# Designing an antibody Fv against head decoration protein

The target is head decoration protein from Enterobacterales: MDQISQNPFQPGVRQAVFNPDQLISGPLQVVTDTVAIAKAGILKRGTILGKITASREYVLCKKDAADGSEKPCAILVDDVNTTEDSVLGGVYLMGEFNHHKTTYDATWTIPELTDELRQFSIFLRDSVQA

The starting Fv, with VH and VL each numbered sequentially: VH: EVQLVQSGAEVKKPGSSVKVSCKASGGTFSSSYLSWVRQAPGQGLEWMGAIRVRYGETNYAQKFQGRVTITADESTSTAYMELSSLRSEDTAVYYCARINPESGVFAYWGQGTLVTVSS VL: NFMLTQPHSVSESPGKTVTISCTRSSGDIGDASVQWYQQRPGSAPTTVIYENNKRPSGVPDRFSGSIDSSSNSASLTISGLKTEDEADYYCQSHDRHTGYFVFGGGTKLTVL

Computed backbone of the complex, before any changes:
Amino acid sequence: MDQISQNPFQPGVRQAVFNPDQLISGPLQVVTDTVAIAKAGILKRGTILGKITASREYVLCKKDAADGSEKPCAILVDDVNTTEDSVLGGVYLMGEFNHHKTTYDATWTIPELTDELRQFSIFLRDSVQA
Amino acid sequence: EVQLVQSGAEVKKPGSSVKVSCKASGGTFSSSYLSWVRQAPGQGLEWMGAIRVRYGETNYAQKFQGRVTITADESTSTAYMELSSLRSEDTAVYYCARINPESGVFAYWGQGTLVTVSS
Amino acid sequence: NFMLTQPHSVSESPGKTVTISCTRSSGDIGDASVQWYQQRPGSAPTTVIYENNKRPSGVPDRFSGSIDSSSNSASLTISGLKTEDEADYYCQSHDRHTGYFVFGGGTKLTVL
Repeated sequence: MDQISQNPFQPGVRQAVFNPDQLISGPLQVVTDTVAIAKAGILKRGTILGKITASREYVLCKKDAADGSEKPCAILVDDVNTTEDSVLGGVYLMGEFNHHKTTYDATWTIPELTDELRQFSIFLRDSVQA
Repeated sequence: EVQLVQSGAEVKKPGSSVKVSCKASGGTFSSSYLSWVRQAPGQGLEWMGAIRVRYGETNYAQKFQGRVTITADESTSTAYMELSSLRSEDTAVYYCARINPESGVFAYWGQGTLVTVSS
Repeated sequence: NFMLTQPHSVSESPGKTVTISCTRSSGDIGDASVQWYQQRPGSAPTTVIYENNKRPSGVPDRFSGSIDSSSNSASLTISGLKTEDEADYYCQSHDRHTGYFVFGGGTKLTVL
């Protein structure tokens, strides 16, 4: 059974999760946090994020960045719209995720992302729809 | 505005090699994701490979692996595609293009370079 | 890796609407963005749709794109057809495992 929680360590709270987009792909406990997401545009749930070292804001992980955000480290929980300003948004910091439901730029391949994200206890899986 | 200007048409014999250049202006060359796409007469677009200029990282379509080499020279803002062991079926227009990595769109295209391979 | 299959040709009258399909052979059409290019004879391709349904600046809103997971396909729809729309149209996506880019076989649009 997949578990989704913005605060998975909160005692006595469990939700039966209907996972219609199948982003969460395994029983490993997810860990979430609320972070600042940089002004850029609209980002979809499942976007792979990096953190800008200087501002500590999260942004789409671009392989060619040089500000620290080129290192993938989180997955966006819900759609956010940052076209006007940065916003607070939820991110997954740990868990098992279906790579078919993630969003990342075209310069990344799944083997590369899998290796990079494993060091953060974020595990990309090749889930098969039943 | 990004512009990509390619070298001129070439006529080659089977078994030889061709090296097509693509000079970029506008934008930042070092952060470019550049690709080569060919189109044989009357045929569709065929992806050959790409290079990420900053790291020199290349990825080649399986069909061309071992025959194609894509390089970039930051000092001249120029990318190159070399195709070896040419055959008559390599006759095509060869395009360079700049990929927007966020979407994977080929956002800017060179004018194309006709390479004719004939004996 | 996968193939993108398009009809070889389509035709329609000025003022009407045409839809060009692009079917992905394996994996999910939604795994990566789908782009559409217009190519006129003797010219390089130009983008008419990117990220499934977005238009670059300067592309008329009569061009639209969509994806359909049930048929595992993308579609380019051109309404209010004009004679200048006569061109070849290519869909394109990429393989997230290999990093390969994939073009559809192309569709010749004739405006009669």

Every structure and binding outcome here is a computational prediction, and none comes from an experiment.

## Round 1

Problem: How does VL D31Q affect recognition of the target compared with the reference, the best design so far?

Solution: Predicted recognition suffers. In CDR-L1, VL Asp31 hydrogen-bonds to target His100, whereas glutamine cannot be placed with confidence. The short, charged side chain may suit that histidine better. The starting design remains the reference.

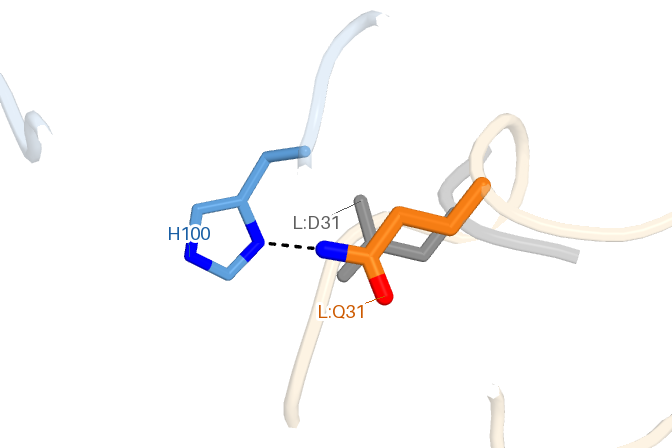
VL D31Q beside target His100, with the old side chain gray, the new one orange and the target blue. Throughout, dashed lines are the polar contacts of just the one model drawn; the text counts only contacts that most of the models share.

## Round 2

Problem: Does the VH Y55R variant hold the target more tightly?

Solution: Seemingly yes, by prediction. The CDR-H2 tyrosine only grazes target Lys63, Asp64 and Ala65, while arginine rests against Lys63. Closer packing may outweigh both the like charges and the loss of VH Arg52's hydrogen bond to that lysine's backbone. The change is kept.

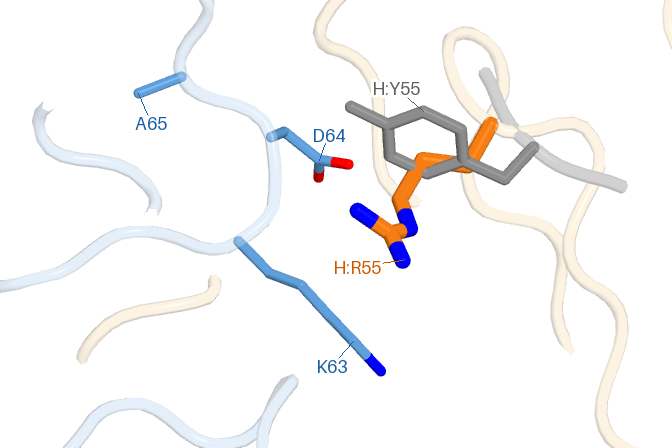
VH Y55R with target Lys63, Asp64 and Ala65.

## Round 3

Problem: A quick check on VL R96P: gain, loss or wash?

Solution: A predicted wash. At this CDR-L3 position, proline preserves arginine's packing against target Tyr104 and its backbone hydrogen bond with Ile110. Neither contact appears to need a positive charge. The reference stands.

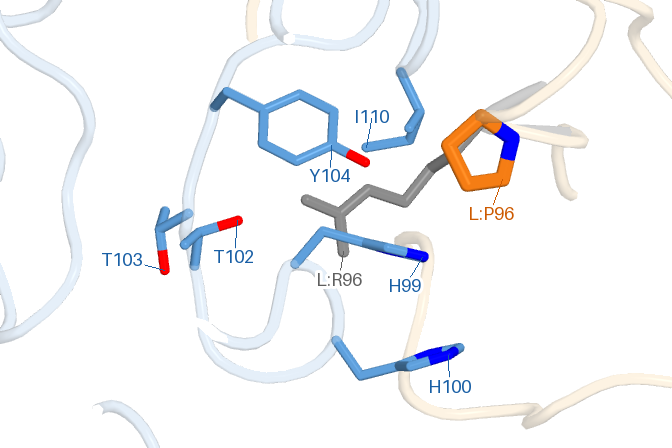
VL R96P with target His99, Tyr104 and Ile110.

## Round 4

Problem: Is the binder worse than the reference after VL H97Y?

Solution: No, it is predicted to bind better. The CDR-L3 histidine lies against target Ile110. Tyrosine extends that packing to target His99 and Pro111 and hydrogen-bonds to His99 and Asp126, so the larger ring plausibly covers this patch better. Elsewhere, VH Arg52 regains its bond to target Lys63 but leaves Thr107. The change is kept.

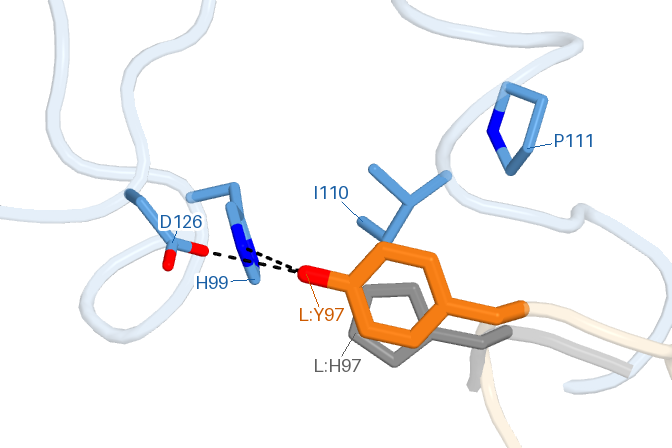
VL H97Y with target His99, Ile110, Pro111 and Asp126.

## Round 5

Problem: Explain whether VH R52I gains or loses affinity relative to the reference.

Solution: It gains predicted affinity. The CDR-H2 arginine forms a salt bridge with target Asp64 and bonds to the Lys63 backbone, but sits near that lysine's positive charge. Isoleucine instead nestles against target Lys63, Asp64 and Thr107. VH Tyr33, Arg54 and Arg55 also gain packing, although VL Tyr97 loses its hydrogen bonds. Less repulsion and a closer fit probably repay the lost polar contacts. The change is carried forward.

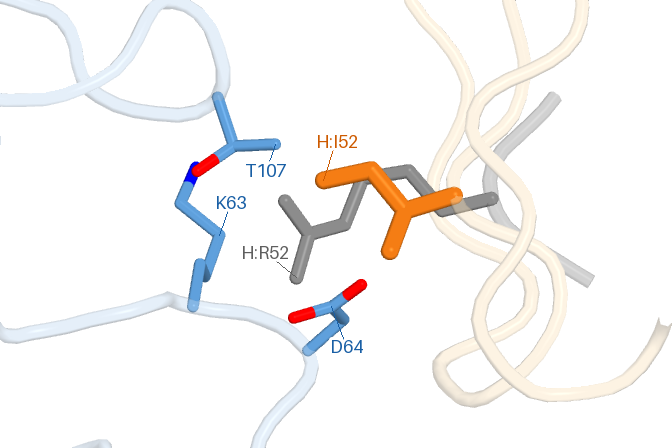
VH R52I with target Lys63, Asp64 and Thr107.

## Round 6

Problem: Consider VH I52Y. Does it raise, lower or preserve binding?

Solution: It lowers predicted binding. Tyrosine stays against target Asp64 but gives up Lys63 and Thr107, and VH Tyr33, Arg54 and Pro101 lose packing too. The rigid ring seems to fit poorly where compact isoleucine sits well. Isoleucine stays.

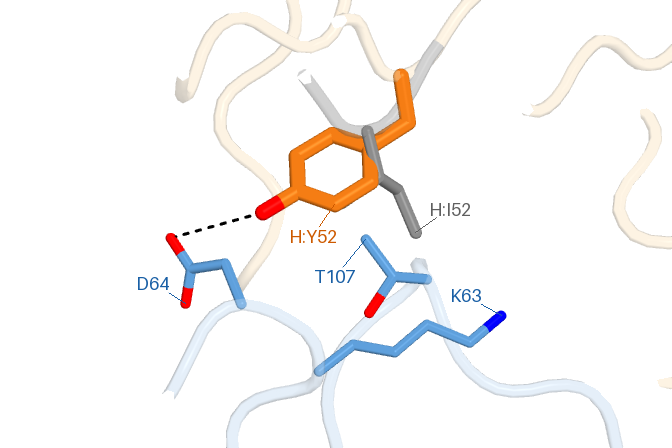
VH I52Y with target Lys63, Asp64 and Thr107.

## Round 7

Problem: What does VL F101H do to recognition of the target?

Solution: Modelled recognition suffers. The CDR-L3 phenylalanine leans on target Ala106, while histidine finds no lasting contact. A smaller, more polar ring is probably a poorer partner for alanine's methyl group, and the return of VL Tyr97's hydrogen bonds does not compensate. Phenylalanine stays.

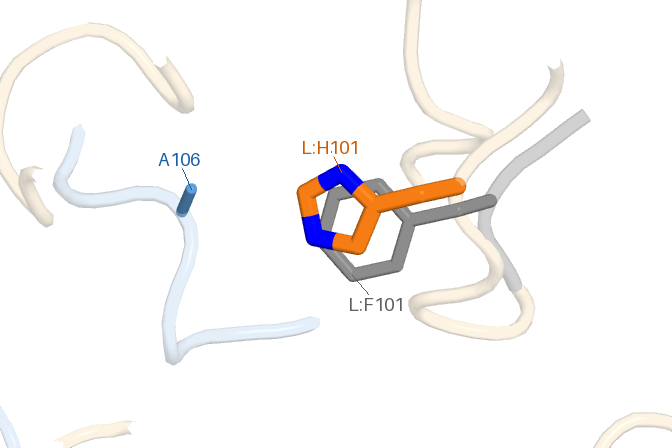
VL F101H with target Ala106.

## Round 8

Problem: Does the VL H94R variant grip the target more tightly?

Solution: Seemingly not; its predicted grip stays similar. Arginine retains this CDR-L3 histidine's packing against target Ala106 and adds hydrogen bonds to the backbones of Ala106 and Trp108. Its loop neighbours also gain bonds to target His99. The cost of stripping water from arginine may cancel these additions. The reference stands.

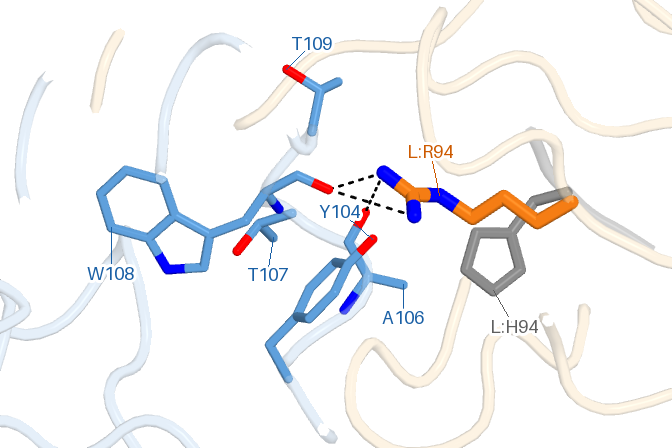
VL H94R with target Tyr104, Ala106 and Trp108.

## Round 9

Problem: Is VH P101T a gain, a loss or a wash?

Solution: A predicted gain. The CDR-H3 proline rests on target Asp105 and shares a backbone hydrogen bond with Ala106. Threonine keeps that bond, hydrogen-bonds to target Asp105 and touches Thr107. A small hydroxyl-bearing side chain seems to suit the aspartate, even though VH Tyr33 and VL Phe101 lose their packing against target Ala106. The change is kept.

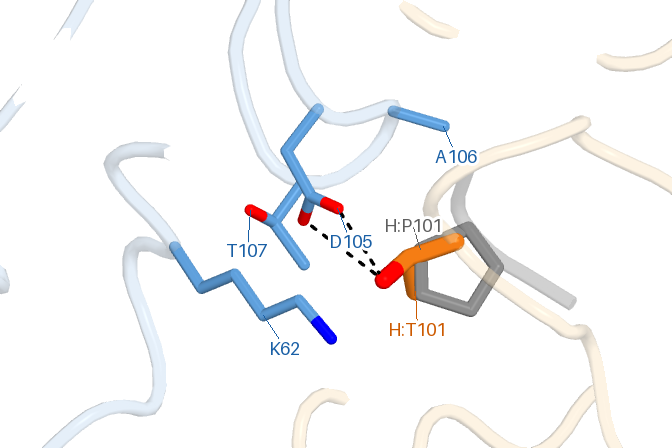
VH P101T with target Asp105, Ala106 and Thr107.

## Round 10

Problem: Does VH E102F make a worse binder than the reference?

Solution: Yes, it is predicted to bind worse. The CDR-H3 glutamate lies against target Leu60 and Lys62, forms a salt bridge with that lysine and bonds through its backbone to Asp105. Phenylalanine touches target Leu60 and Thr103 but loses the polar links, suggesting that hydrophobic bulk cannot replace them. Glutamate stays.

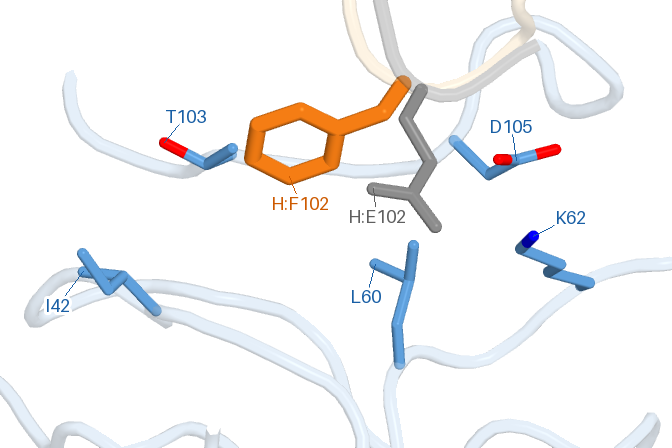
VH E102F with target Leu60, Lys62, Thr103 and Asp105.

## Round 11

Problem: Explain whether VL Y97F gains or loses affinity.

Solution: Neither; predicted affinity is conserved. In the reference, tyrosine contacts target Ile110 and Pro111 without hydrogen bonding. Phenylalanine covers the same residues plus target His99, which suggests that the ring matters more than the hydroxyl. Tyrosine stays.

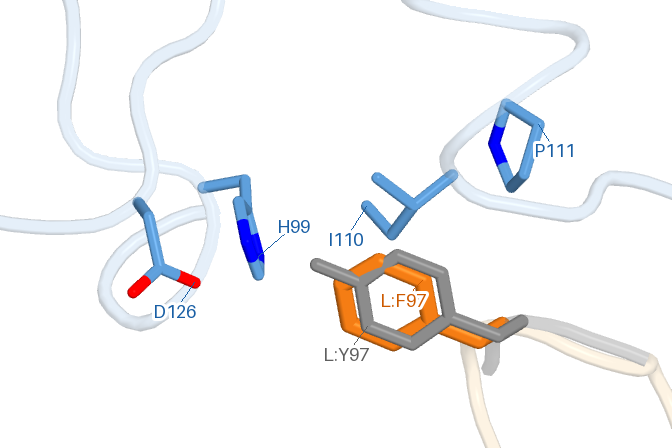
VL Y97F with target His99, Ile110, Pro111 and Asp126.

## Round 12

Problem: Consider VH T101R. Is binding raised, lowered or preserved?

Solution: Computed binding is lowered. Arginine forms salt bridges with target Asp64 and Asp105 and keeps the backbone bond with Ala106. However, threonine's contact with target Thr107 disappears, and VH Glu102 loses its packing and salt bridge with target Lys62. The long side chain may disrupt more than it adds. Threonine stays.

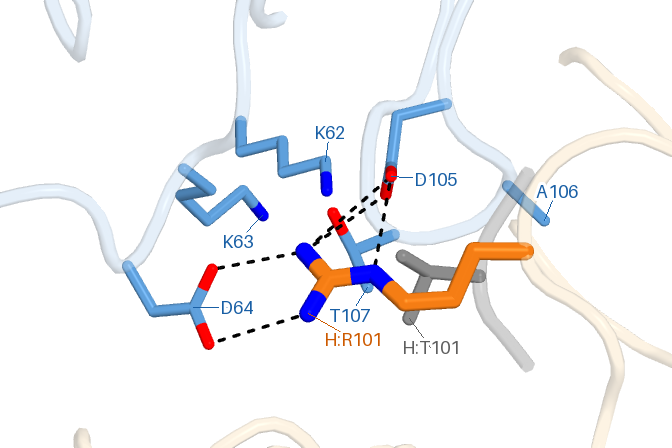
VH T101R with target Lys62, Asp64, Asp105, Ala106 and Thr107.

## Round 13

Problem: How does VL T98K affect recognition of the target?

Solution: Predicted recognition looks essentially the same. Threonine and lysine alike merely brush target Thr109, so this CDR-L3 position probably contributes little. VL Tyr97 picks up a hydrogen bond to target Asp126 without evident benefit. The reference stands.

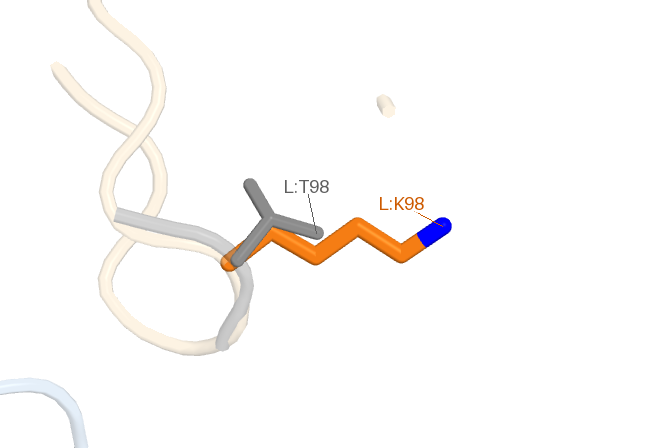
VL T98K, with no target residue near enough to draw.

## Round 14

Problem: Does the VL R96D variant hold on more tightly?

Solution: Seemingly not; its modelled grip stays similar. Arginine now hydrogen-bonds to target Thr102, Tyr104 and the His99 backbone. Aspartate keeps the contacts with target Tyr104 and the backbone bond with Ile110, and adds packing against Ile110. Tolerance of both proline and charge reversal suggests that the main chain does the essential work. Arginine stays.

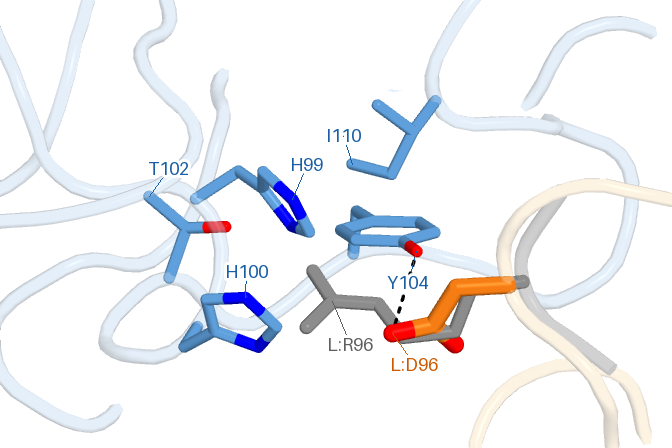
VL R96D with target His99, Thr102, Tyr104 and Ile110.

## Round 15

Problem: A quick check on VL A32E: gain, loss or wash?

Solution: A computed gain. The CDR-L1 alanine makes no consistent contact, whereas glutamate lies against target Tyr104 and hydrogen-bonds to it. VL His94 engages the same tyrosine, and VH Thr101 gains a bond to target Lys62. Meanwhile, VL Arg96 loses its bonds to target Thr102 and Tyr104, and VL Tyr97 leaves target Ile110. An acceptor long enough to reach the target tyrosine plausibly tips the balance. The change is kept.

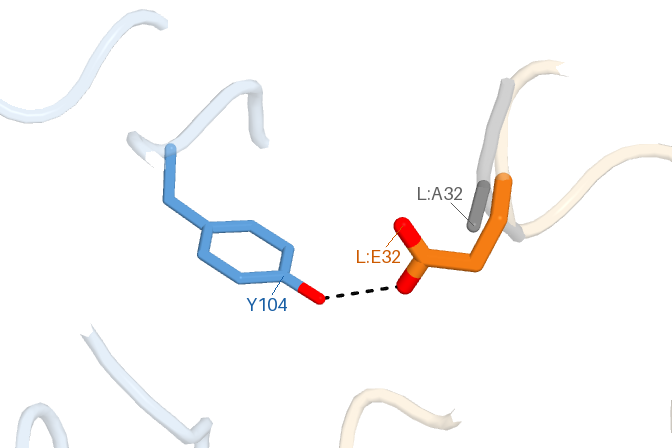
VL A32E with target Tyr104.

## Round 16

Problem: Is the binder worse than the reference after VH Y33L?

Solution: No, it is expected to bind about the same. The CDR-H1 tyrosine presses against target Thr107, while leucine only skims Ala106. VL Tyr97 gains a bond to target Asp126, but the contacts do not clearly explain why the lost packing is tolerated. Tyrosine stays.

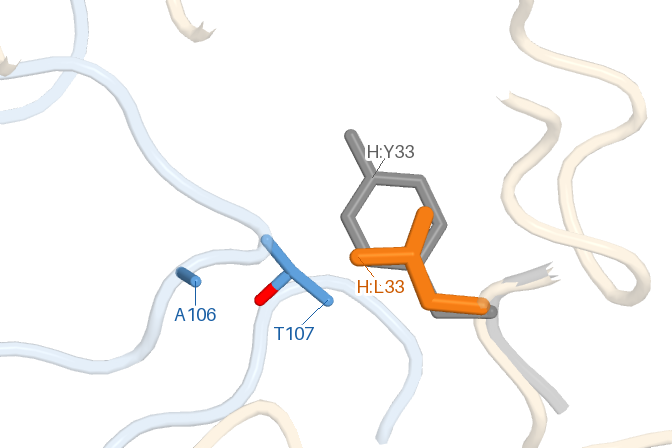
VH Y33L with target Ala106 and Thr107.

## Round 17

Problem: Explain whether VL S33P gains or loses affinity.

Solution: Neither; computed affinity is conserved. Serine and proline both lack a stable target contact at this CDR-L1 position, and the loop apparently tolerates the stiffer residue. VL Tyr97 again bonds to target Asp126 without evident benefit. The reference stands.

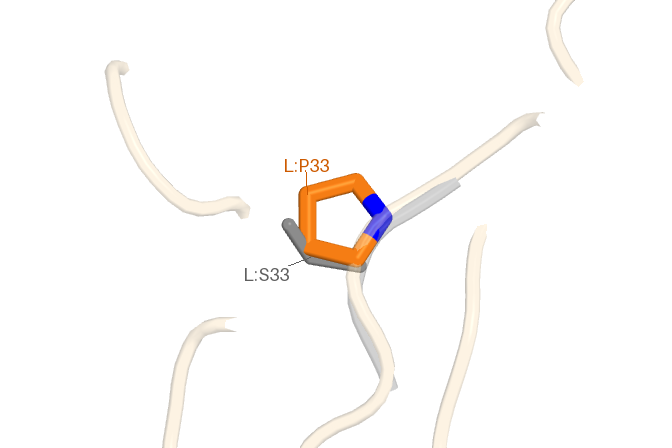
VL S33P, with no target residue near enough to draw.

## What this target wants from a binder

The best design overall comes from round 15. It carries VH R52I, Y55R and P101T with VL A32E and H97Y, and is predicted to bind far better than the start, with a confidently modelled interface.

Its sequence: VH: EVQLVQSGAEVKKPGSSVKVSCKASGGTFSSSYLSWVRQAPGQGLEWMGAIIVRRGETNYAQKFQGRVTITADESTSTAYMELSSLRSEDTAVYYCARINTESGVFAYWGQGTLVTVSS VL: NFMLTQPHSVSESPGKTVTISCTRSSGDIGDESVQWYQQRPGSAPTTVIYENNKRPSGVPDRFSGSIDSSSNSASLTISGLKTEDEADYYCQSHDRYTGYFVFGGGTKLTVL

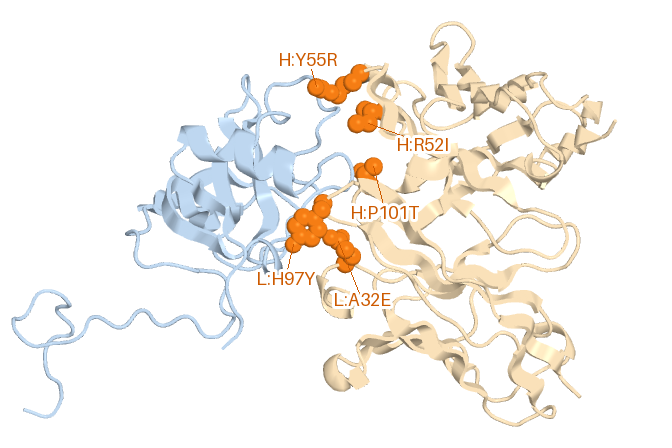
The whole final complex, with the target pale blue, the binder pale orange and side chains that differ from the start as orange spheres.

VH engages the target loops around Lys62 to Asp64 and Asp105 to Thr107. The predictions favor compact, hydrophobic isoleucine at VH 52, arginine at VH 55 against target Lys63, small, polar threonine at VH 101 beside target Asp105, and glutamate at VH 102 to pair with target Lys62. VH Arg54 and Glu57 also make polar contacts, though neither is varied.

VL engages the target from His99 to Ile110. Here the predictions favor acidic side chains at VL 31 and 32, facing target His100 and Tyr104, a tyrosine or phenylalanine ring at VL 97, and phenylalanine over histidine at VL 101, although the final contacts do not explain that preference. VL 96 holds its backbone bond with each side chain tried, and VH 33 and VL 33, 94 and 98 tolerate their replacements.

The predictions disfavor arginine or tyrosine at VH 52, arginine at VH 101, and the neutral replacements tried at VL 31 and VH 102. Extra hydrogen bonds or salt bridges do not by themselves ensure better predicted binding, so weigh each against what its neighbours lose.